Researcher: The target is antibiotic biosynthesis monooxygenase from Pseudomonas alcaligenes.

Target sequence: MPQAIVGLVSCQAMRNQAATLEQRLVELQQRILTDAACQGCELLRQGEVWQLRGLWVSRQALEANLRLPHLQEMLGRLLGEGLVQRLELYQEASGFSRSSGG

Starting nanobody, numbered sequentially along the chain: QVQLVESGGGLVQAGGSLRLSCAASGSTSSIFIMGWYRQAPGKQRELVAAILLSGRIVYADSVKGRFTLSRDNAKNTVYLQMNSLKPEDTAVYYCNVPGFGNYWGQGTQVTVSS

A model of the two together, with the target as the first chain:
Amino acid sequence: MPQAIVGLVSCQAMRNQAATLEQRLVELQQRILTDAACQGCELLRQGEVWQLRGLWVSRQALEANLRLPHLQEMLGRLLGEGLVQRLELYQEASGFSRSSGG
Amino acid sequence: QVQLVESGGGLVQAGGSLRLSCAASGSTSSIFIMGWYRQAPGKQRELVAAILLSGRIVYADSVKGRFTLSRDNAKNTVYLQMNSLKPEDTAVYYCNVPGFGNYWGQGTQVTVSS
Repeated sequence: MPQAIVGLVSCQAMRNQAATLEQRLVELQQRILTDAACQGCELLRQGEVWQLRGLWVSRQALEANLRLPHLQEMLGRLLGEGLVQRLELYQEASGFSRSSGG
Repeated sequence: QVQLVESGGGLVQAGGSLRLSCAASGSTSSIFIMGWYRQAPGKQRELVAAILLSGRIVYADSVKGRFTLSRDNAKNTVYLQMNSLKPEDTAVYYCNVPGFGNYWGQGTQVTVSS
């Protein structure tokens, strides 16, 4: 039984790049929200660290989204445009449990 | 589960070279990016170099022209060739493969003496 998953894209902004990084992360957020398996996606900031926190119906759905060419291109742009000092991908169990079918 | 095996660190004089390798094994279907980060004492981890599924490679500005990342897809292994090493390159270097649990290697120490 698939379990709902929180996917995180965590970025530490490069010096003087916070505004541009935010712009790119909003674009990424909007693209992620077009995936029917994404139940919500919020952009959070703490200091110079930004997180996109997406709620996905399953791990498989999150991973399929990450393999999409446009997702790979957008991640590559974040890295290649020098906007981030760090980029990390995480996942964690959500505070929501999906009941077993059955 | 992904397991990472790092090797190649050590002590080297400034101007020297080292080659790091990181082999990923296990359930590798979730490898979207492979790369190297480093952490010097008292600092946060920072990106050194990464390669995406597409084959696109990115480098931190501080290492461009000195470090070269390459990948052997058949072995799920990345290599970081580090040339013209400087004392400021001294750090623990970590291989990273994002996925469930955001897999990291144990780290390998690189020490560049002046």

Modeller: Every structure and binding effect here is a computed prediction, not a measurement.

Researcher: The first trial changes the binder's CDR1 by F to M at position 32, and CDR2 by L to R at position 53. F32 rests against target E63, L66 and R67, while L53 touches R67 and makes a backbone hydrogen bond to Q72. What happens?

Modeller: Predicted affinity falls sharply, and the nanobody has no reliable placement. Losing the ring or putting a positive charge near target R67 could each be responsible.

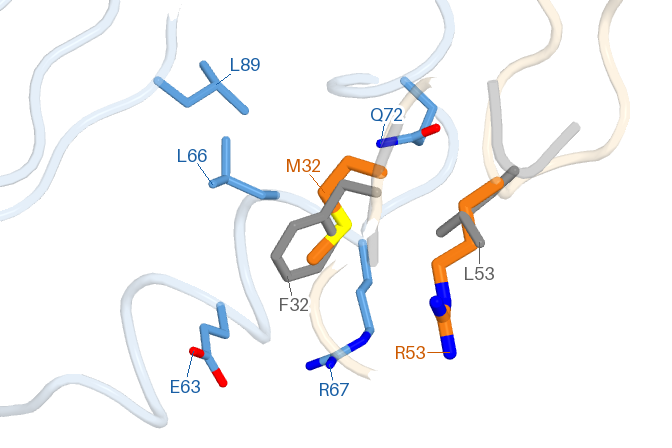
Substitutions F32M and L53R near target E63, L66, R67 and Q72, with old side chains gray, new ones orange and target residues blue. Throughout, dashed lines are the polar contacts of just the one model drawn; some don't hold up in repeat predictions, and the text doesn't count them.

Researcher: What about L to Y at position 52 with N to Q at position 102, in CDR3? L52 lies on the target's helix at Q72, L75 and G76, and N102 meets target Y90.

Modeller: The pair ranks worse than the starting design, with an uncertain pose. Tyrosine may be too bulky against that helix, but the two effects can't be separated.

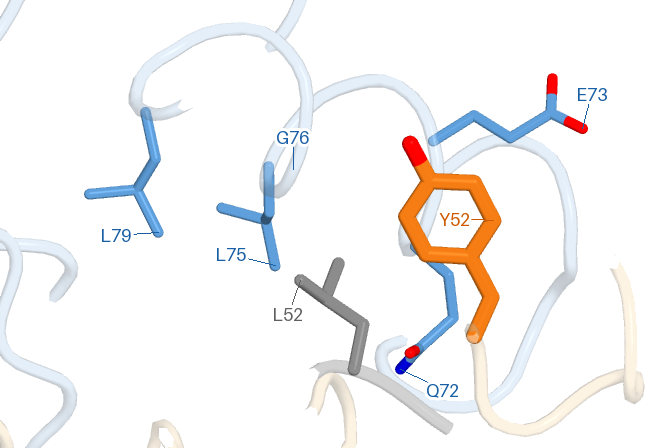
L52Y beside target Q72, L75, G76 and L79.

Researcher: Next come S to G at position 29 and G to F at position 99. S29 has a backbone hydrogen bond with target R67, and G99 grazes target L89 and Q91.

Modeller: Computed binding goes down, again without a dependable pose. Adding or removing a glycine alters backbone freedom, so either loop might change shape.

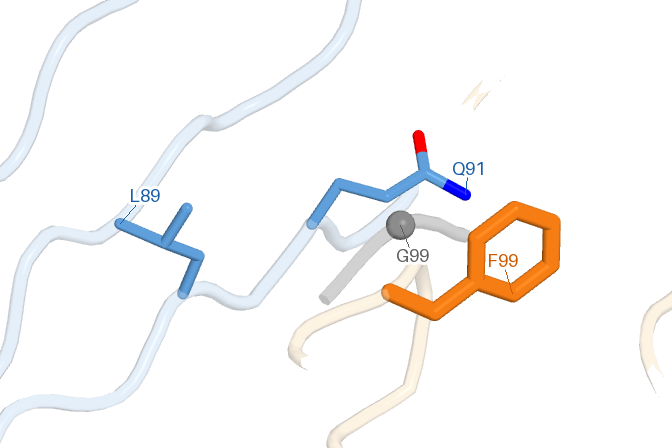
G99F with target L89 and Q91.

Researcher: And L to M at position 52 alone, where leucine contacts target Q72, L75 and G76?

Modeller: Predicted affinity rises greatly, making this the current lead. M52 touches the same residues, while in the binder's framework Y37 gains contact with target Q85, and Q44 meets M14 and hydrogen-bonds to the R15 backbone. Unbranched, flexible methionine may let the whole nanobody settle better.

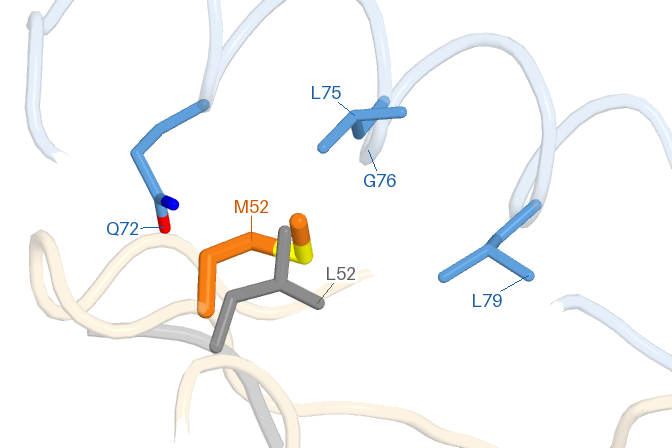
L52M against target Q72, L75, G76 and L79.

Researcher: On that lead, take F to Y at position 32 and S to A at position 54. F32 contacts target E63, L66, R67 and L89. S54, in CDR2, touches Q72 and shares a backbone hydrogen bond with it.

Modeller: The ranking is about the same, so neither is kept. Y32 retains those contacts except E63, and A54 only brushes Q72. Keeping a ring at 32 may preserve enough packing.

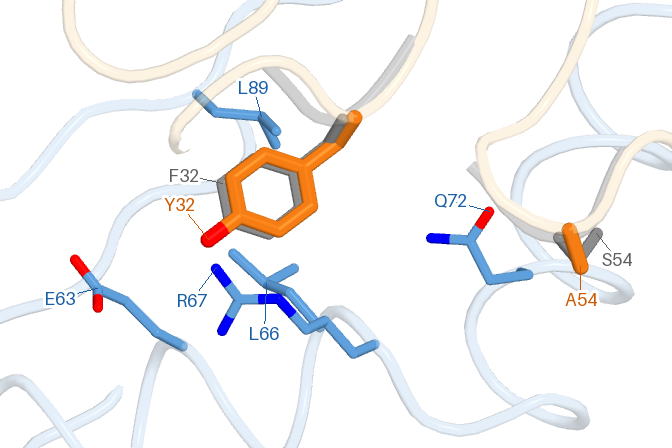
F32Y and S54A near target E63, L66, R67, Q72 and L89.

Researcher: How about V to N at position 58 with N to V at position 102? V58, in CDR2, covers target G76 and G80, and N102 now lies against E88.

Modeller: That is strongly disfavored by the calculation, and no trustworthy pose emerges. A polar amide may suit the flat glycine patch poorly, and valine's side chain cannot hydrogen-bond to E88. Either could matter.

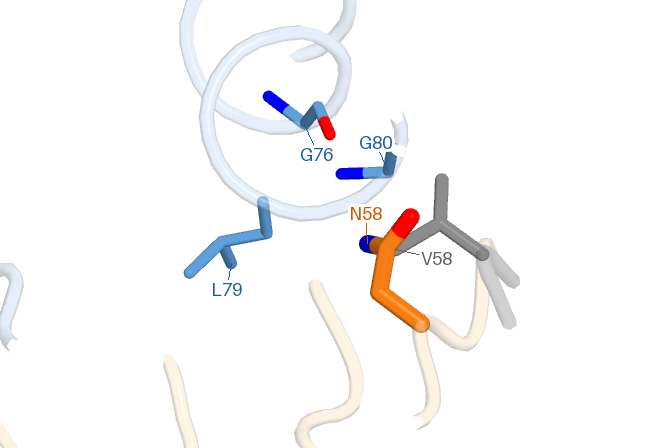
V58N near target G76, L79 and G80.

Researcher: Suppose we make S to T at position 54 and N to S at position 102, where the old residues contact target Q72 and E88 respectively?

Modeller: This ranks better and becomes the current lead, carrying M52, T54 and S102. T54 touches target P69 and Q72, and S102 hydrogen-bonds to E88. Binder I33 also gains contact with L75, and L53 with Q72. The added methyl and the short hydrogen-bond donor may both help, but neither can be credited alone.

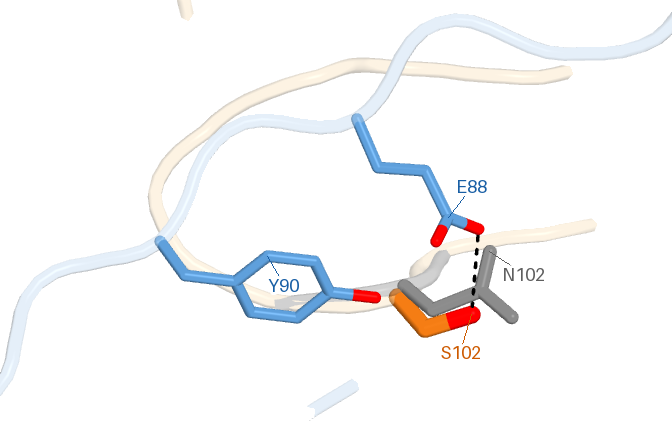
N102S with target E88 and Y90.

Researcher: What of F to Y at position 100, in CDR3? F100 nestles among target L62, E63, L66, L89, Y90 and Q91, pairing its backbone with L89.

Modeller: Computed binding drops steeply. Y100 hydrogen-bonds to target R59 and touches Q91, but loses the leucine contacts and the backbone pairing. The largely nonpolar pocket probably can't accommodate the hydroxyl, displacing the ring.

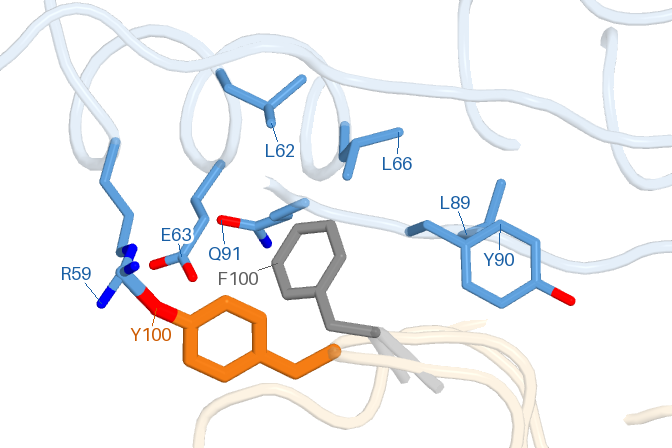
F100Y among target R59, L62, E63, L66, L89, Y90 and Q91.

Researcher: Then P to G at position 98? That CDR3 proline sits against target L89.

Modeller: It ranks worse than the current lead. G98 makes no lasting contact, and binder S29 loses its bond to target R67. Proline likely supplies both packing and loop stiffness.

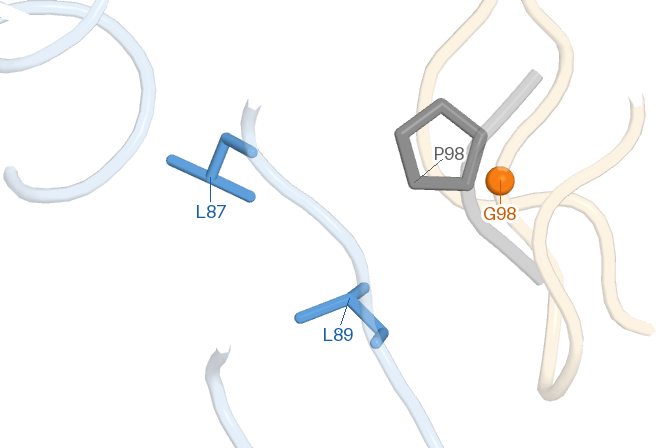
P98G beside target L87 and L89.

Researcher: And Y to I at position 59, a CDR2 residue that only skims target G80?

Modeller: Predicted affinity falls. I59 has no consistent target contact, and binder I33 and T54 lose target L75 and P69. So marginal a contact at 59 doesn't explain the result, and the effect may be indirect.

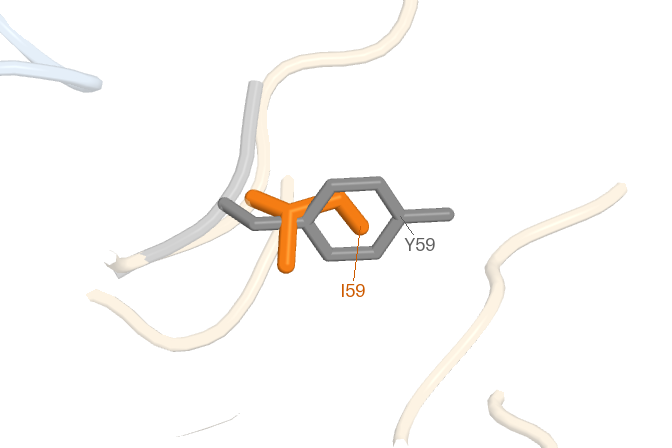
Y59I, with no target residue close enough to draw.

Researcher: Back at the proline touching target L89, what does P to M at position 98 do?

Modeller: The design ranks far worse. M98 contacts target L87 instead, and binder S102 loses its hydrogen bond to E88. Like glycine, methionine lacks the ring that probably holds CDR3 in shape.

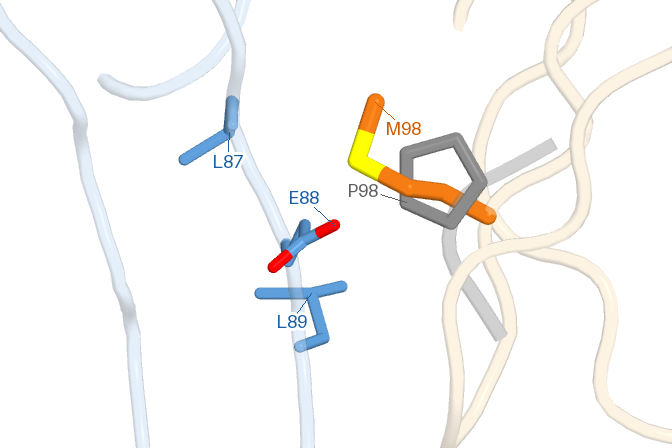
P98M near target L87, E88 and L89.

Researcher: Consider R to Y at position 56, in CDR2. R56 lies against target E73 and forms a salt bridge with it.

Modeller: Computed binding goes down a long way. Y56 finds no stable partner on the target, which suggests the charge pairing matters.

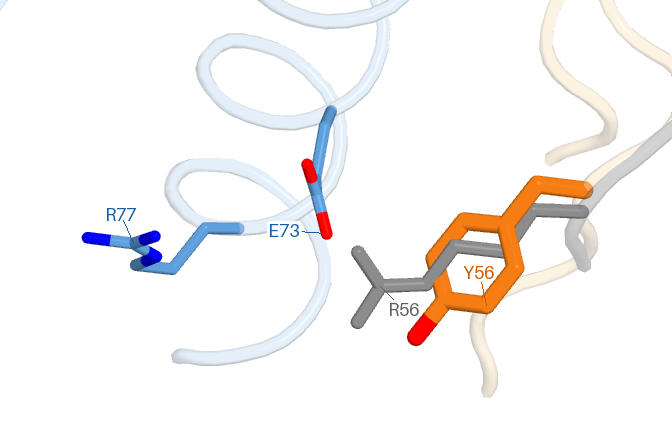
R56Y near target E73 and R77.

Researcher: What about S to T at position 102, where serine hydrogen-bonds to target E88?

Modeller: The calculation disfavors it. T102 presses against E88 but hydrogen-bonds to the target's L89 backbone instead, and binder I33 loses L75. The extra methyl may steer the hydroxyl away from the acid.

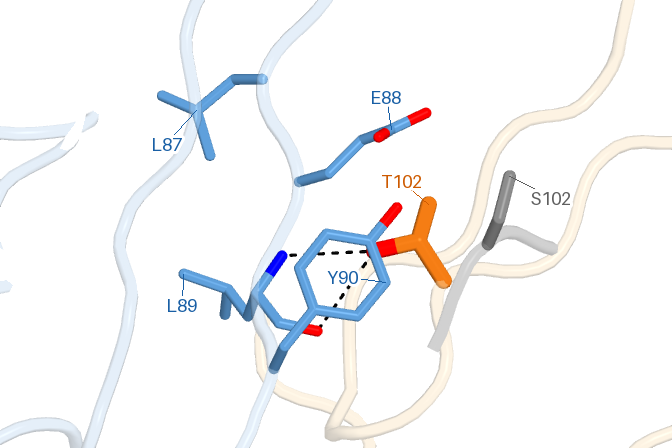
S102T alongside target L87, E88, L89 and Y90.

Researcher: And S to W at position 29, the CDR1 site with a backbone hydrogen bond to target R67?

Modeller: Predicted affinity falls heavily. W29 lies on target E63 and the R67 bond is gone. Binder F32, Y37 and Q44 also lose target L89, Q85 and M14 respectively, so the large ring seems to shift the whole nanobody.

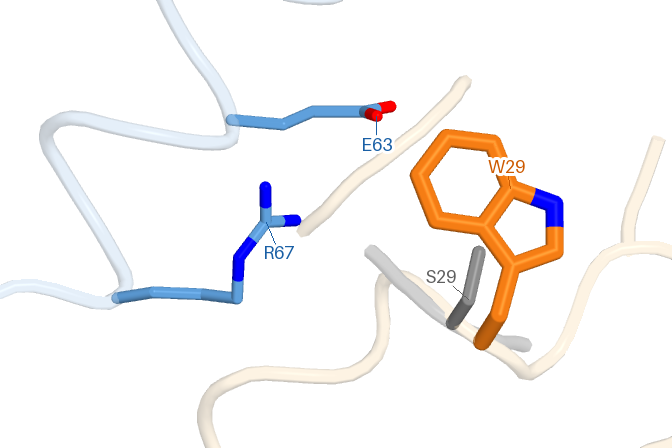
S29W near target E63 and R67, with the old binder laid onto the new pose.

Researcher: Now take A to L at position 50, in CDR2, with G to Y at position 99. A50 has only a glancing contact with target L79, as does G99 with L89.

Modeller: Together they rank much worse. L50 meets target L79, while Y99 touches L89 and hydrogen-bonds to E63 and Q91. But binder F32, I33 and Y37 lose target L89, L79 and Q85. The added bulk at either site may crowd out existing contacts.

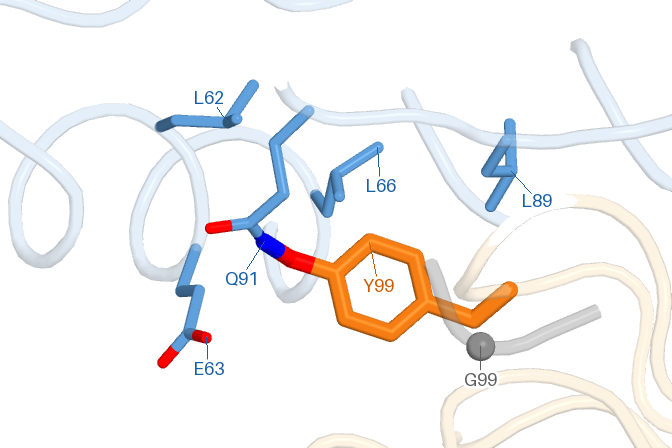
G99Y among target L62, E63, L66, L89 and Q91.

Researcher: How does Y to F at position 59 fare, given tyrosine's faint contact with target G80?

Modeller: Computed binding is essentially unchanged, and the current lead stays. F59 skims G80 just as lightly. Since isoleucine ranks worse here, the ring seems to matter more than the hydroxyl.

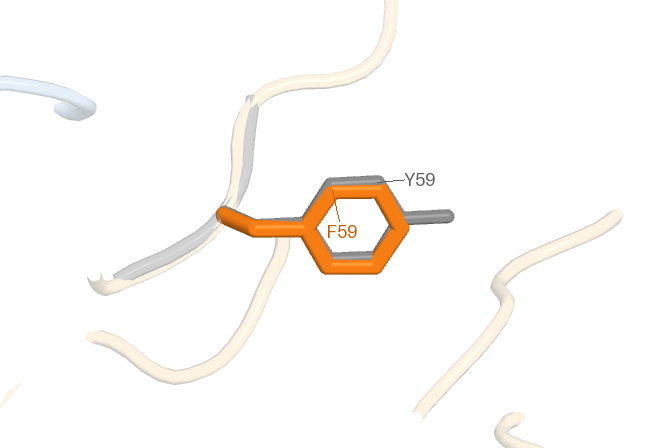
Y59F, with no target residue near enough to be shown.

Researcher: Which design is best overall, and what does this target want?

Modeller: The best carries L to M at position 52, S to T at position 54 and N to S at position 102. It ranks far better than the start, with a confidently predicted interface.

Final sequence: QVQLVESGGGLVQAGGSLRLSCAASGSTSSIFIMGWYRQAPGKQRELVAAIMLTGRIVYADSVKGRFTLSRDNAKNTVYLQMNSLKPEDTAVYYCNVPGFGSYWGQGTQVTVSS

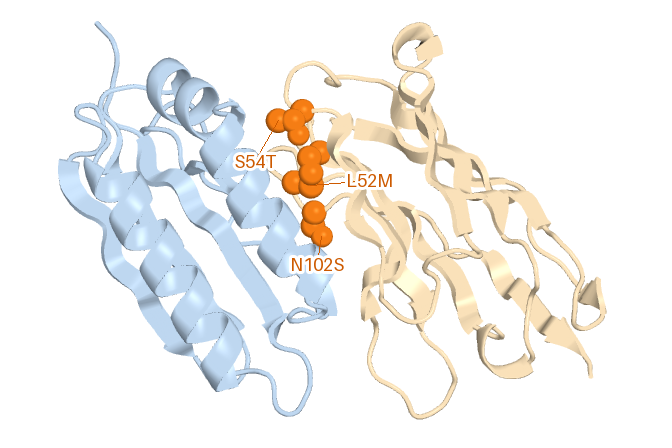
The whole final complex, with the target pale blue, the binder pale orange and side chains that differ from the start as orange spheres.

Modeller: The predictions favor a binder spanning the target's helices and the neighboring strand. Along target Q72 to G80, they favor flexible, nonpolar M52 and positively charged R56 opposite E73, supported by L53, T54 and V58. In CDR3, they favor rigid P98, a ring without a hydroxyl at 100 for the pocket of target L62, L66 and L89, and a small serine at 102 for E88. Binder F100 and G101 pair their backbones with target L89. F32 covers target L66 and R67, while framework Y37, Q44 and W104 extend the interface to target M14, R15 and the strand from Q85 to E88.

The calculations argue against tryptophan at binder position 29, tyrosine at 56 or 100, threonine at 102, and giving up the proline at 98 or the aromatic ring at 59. Bulk at 50 or 99 and a polar residue at 58 also look risky, though those appear only in paired substitutions.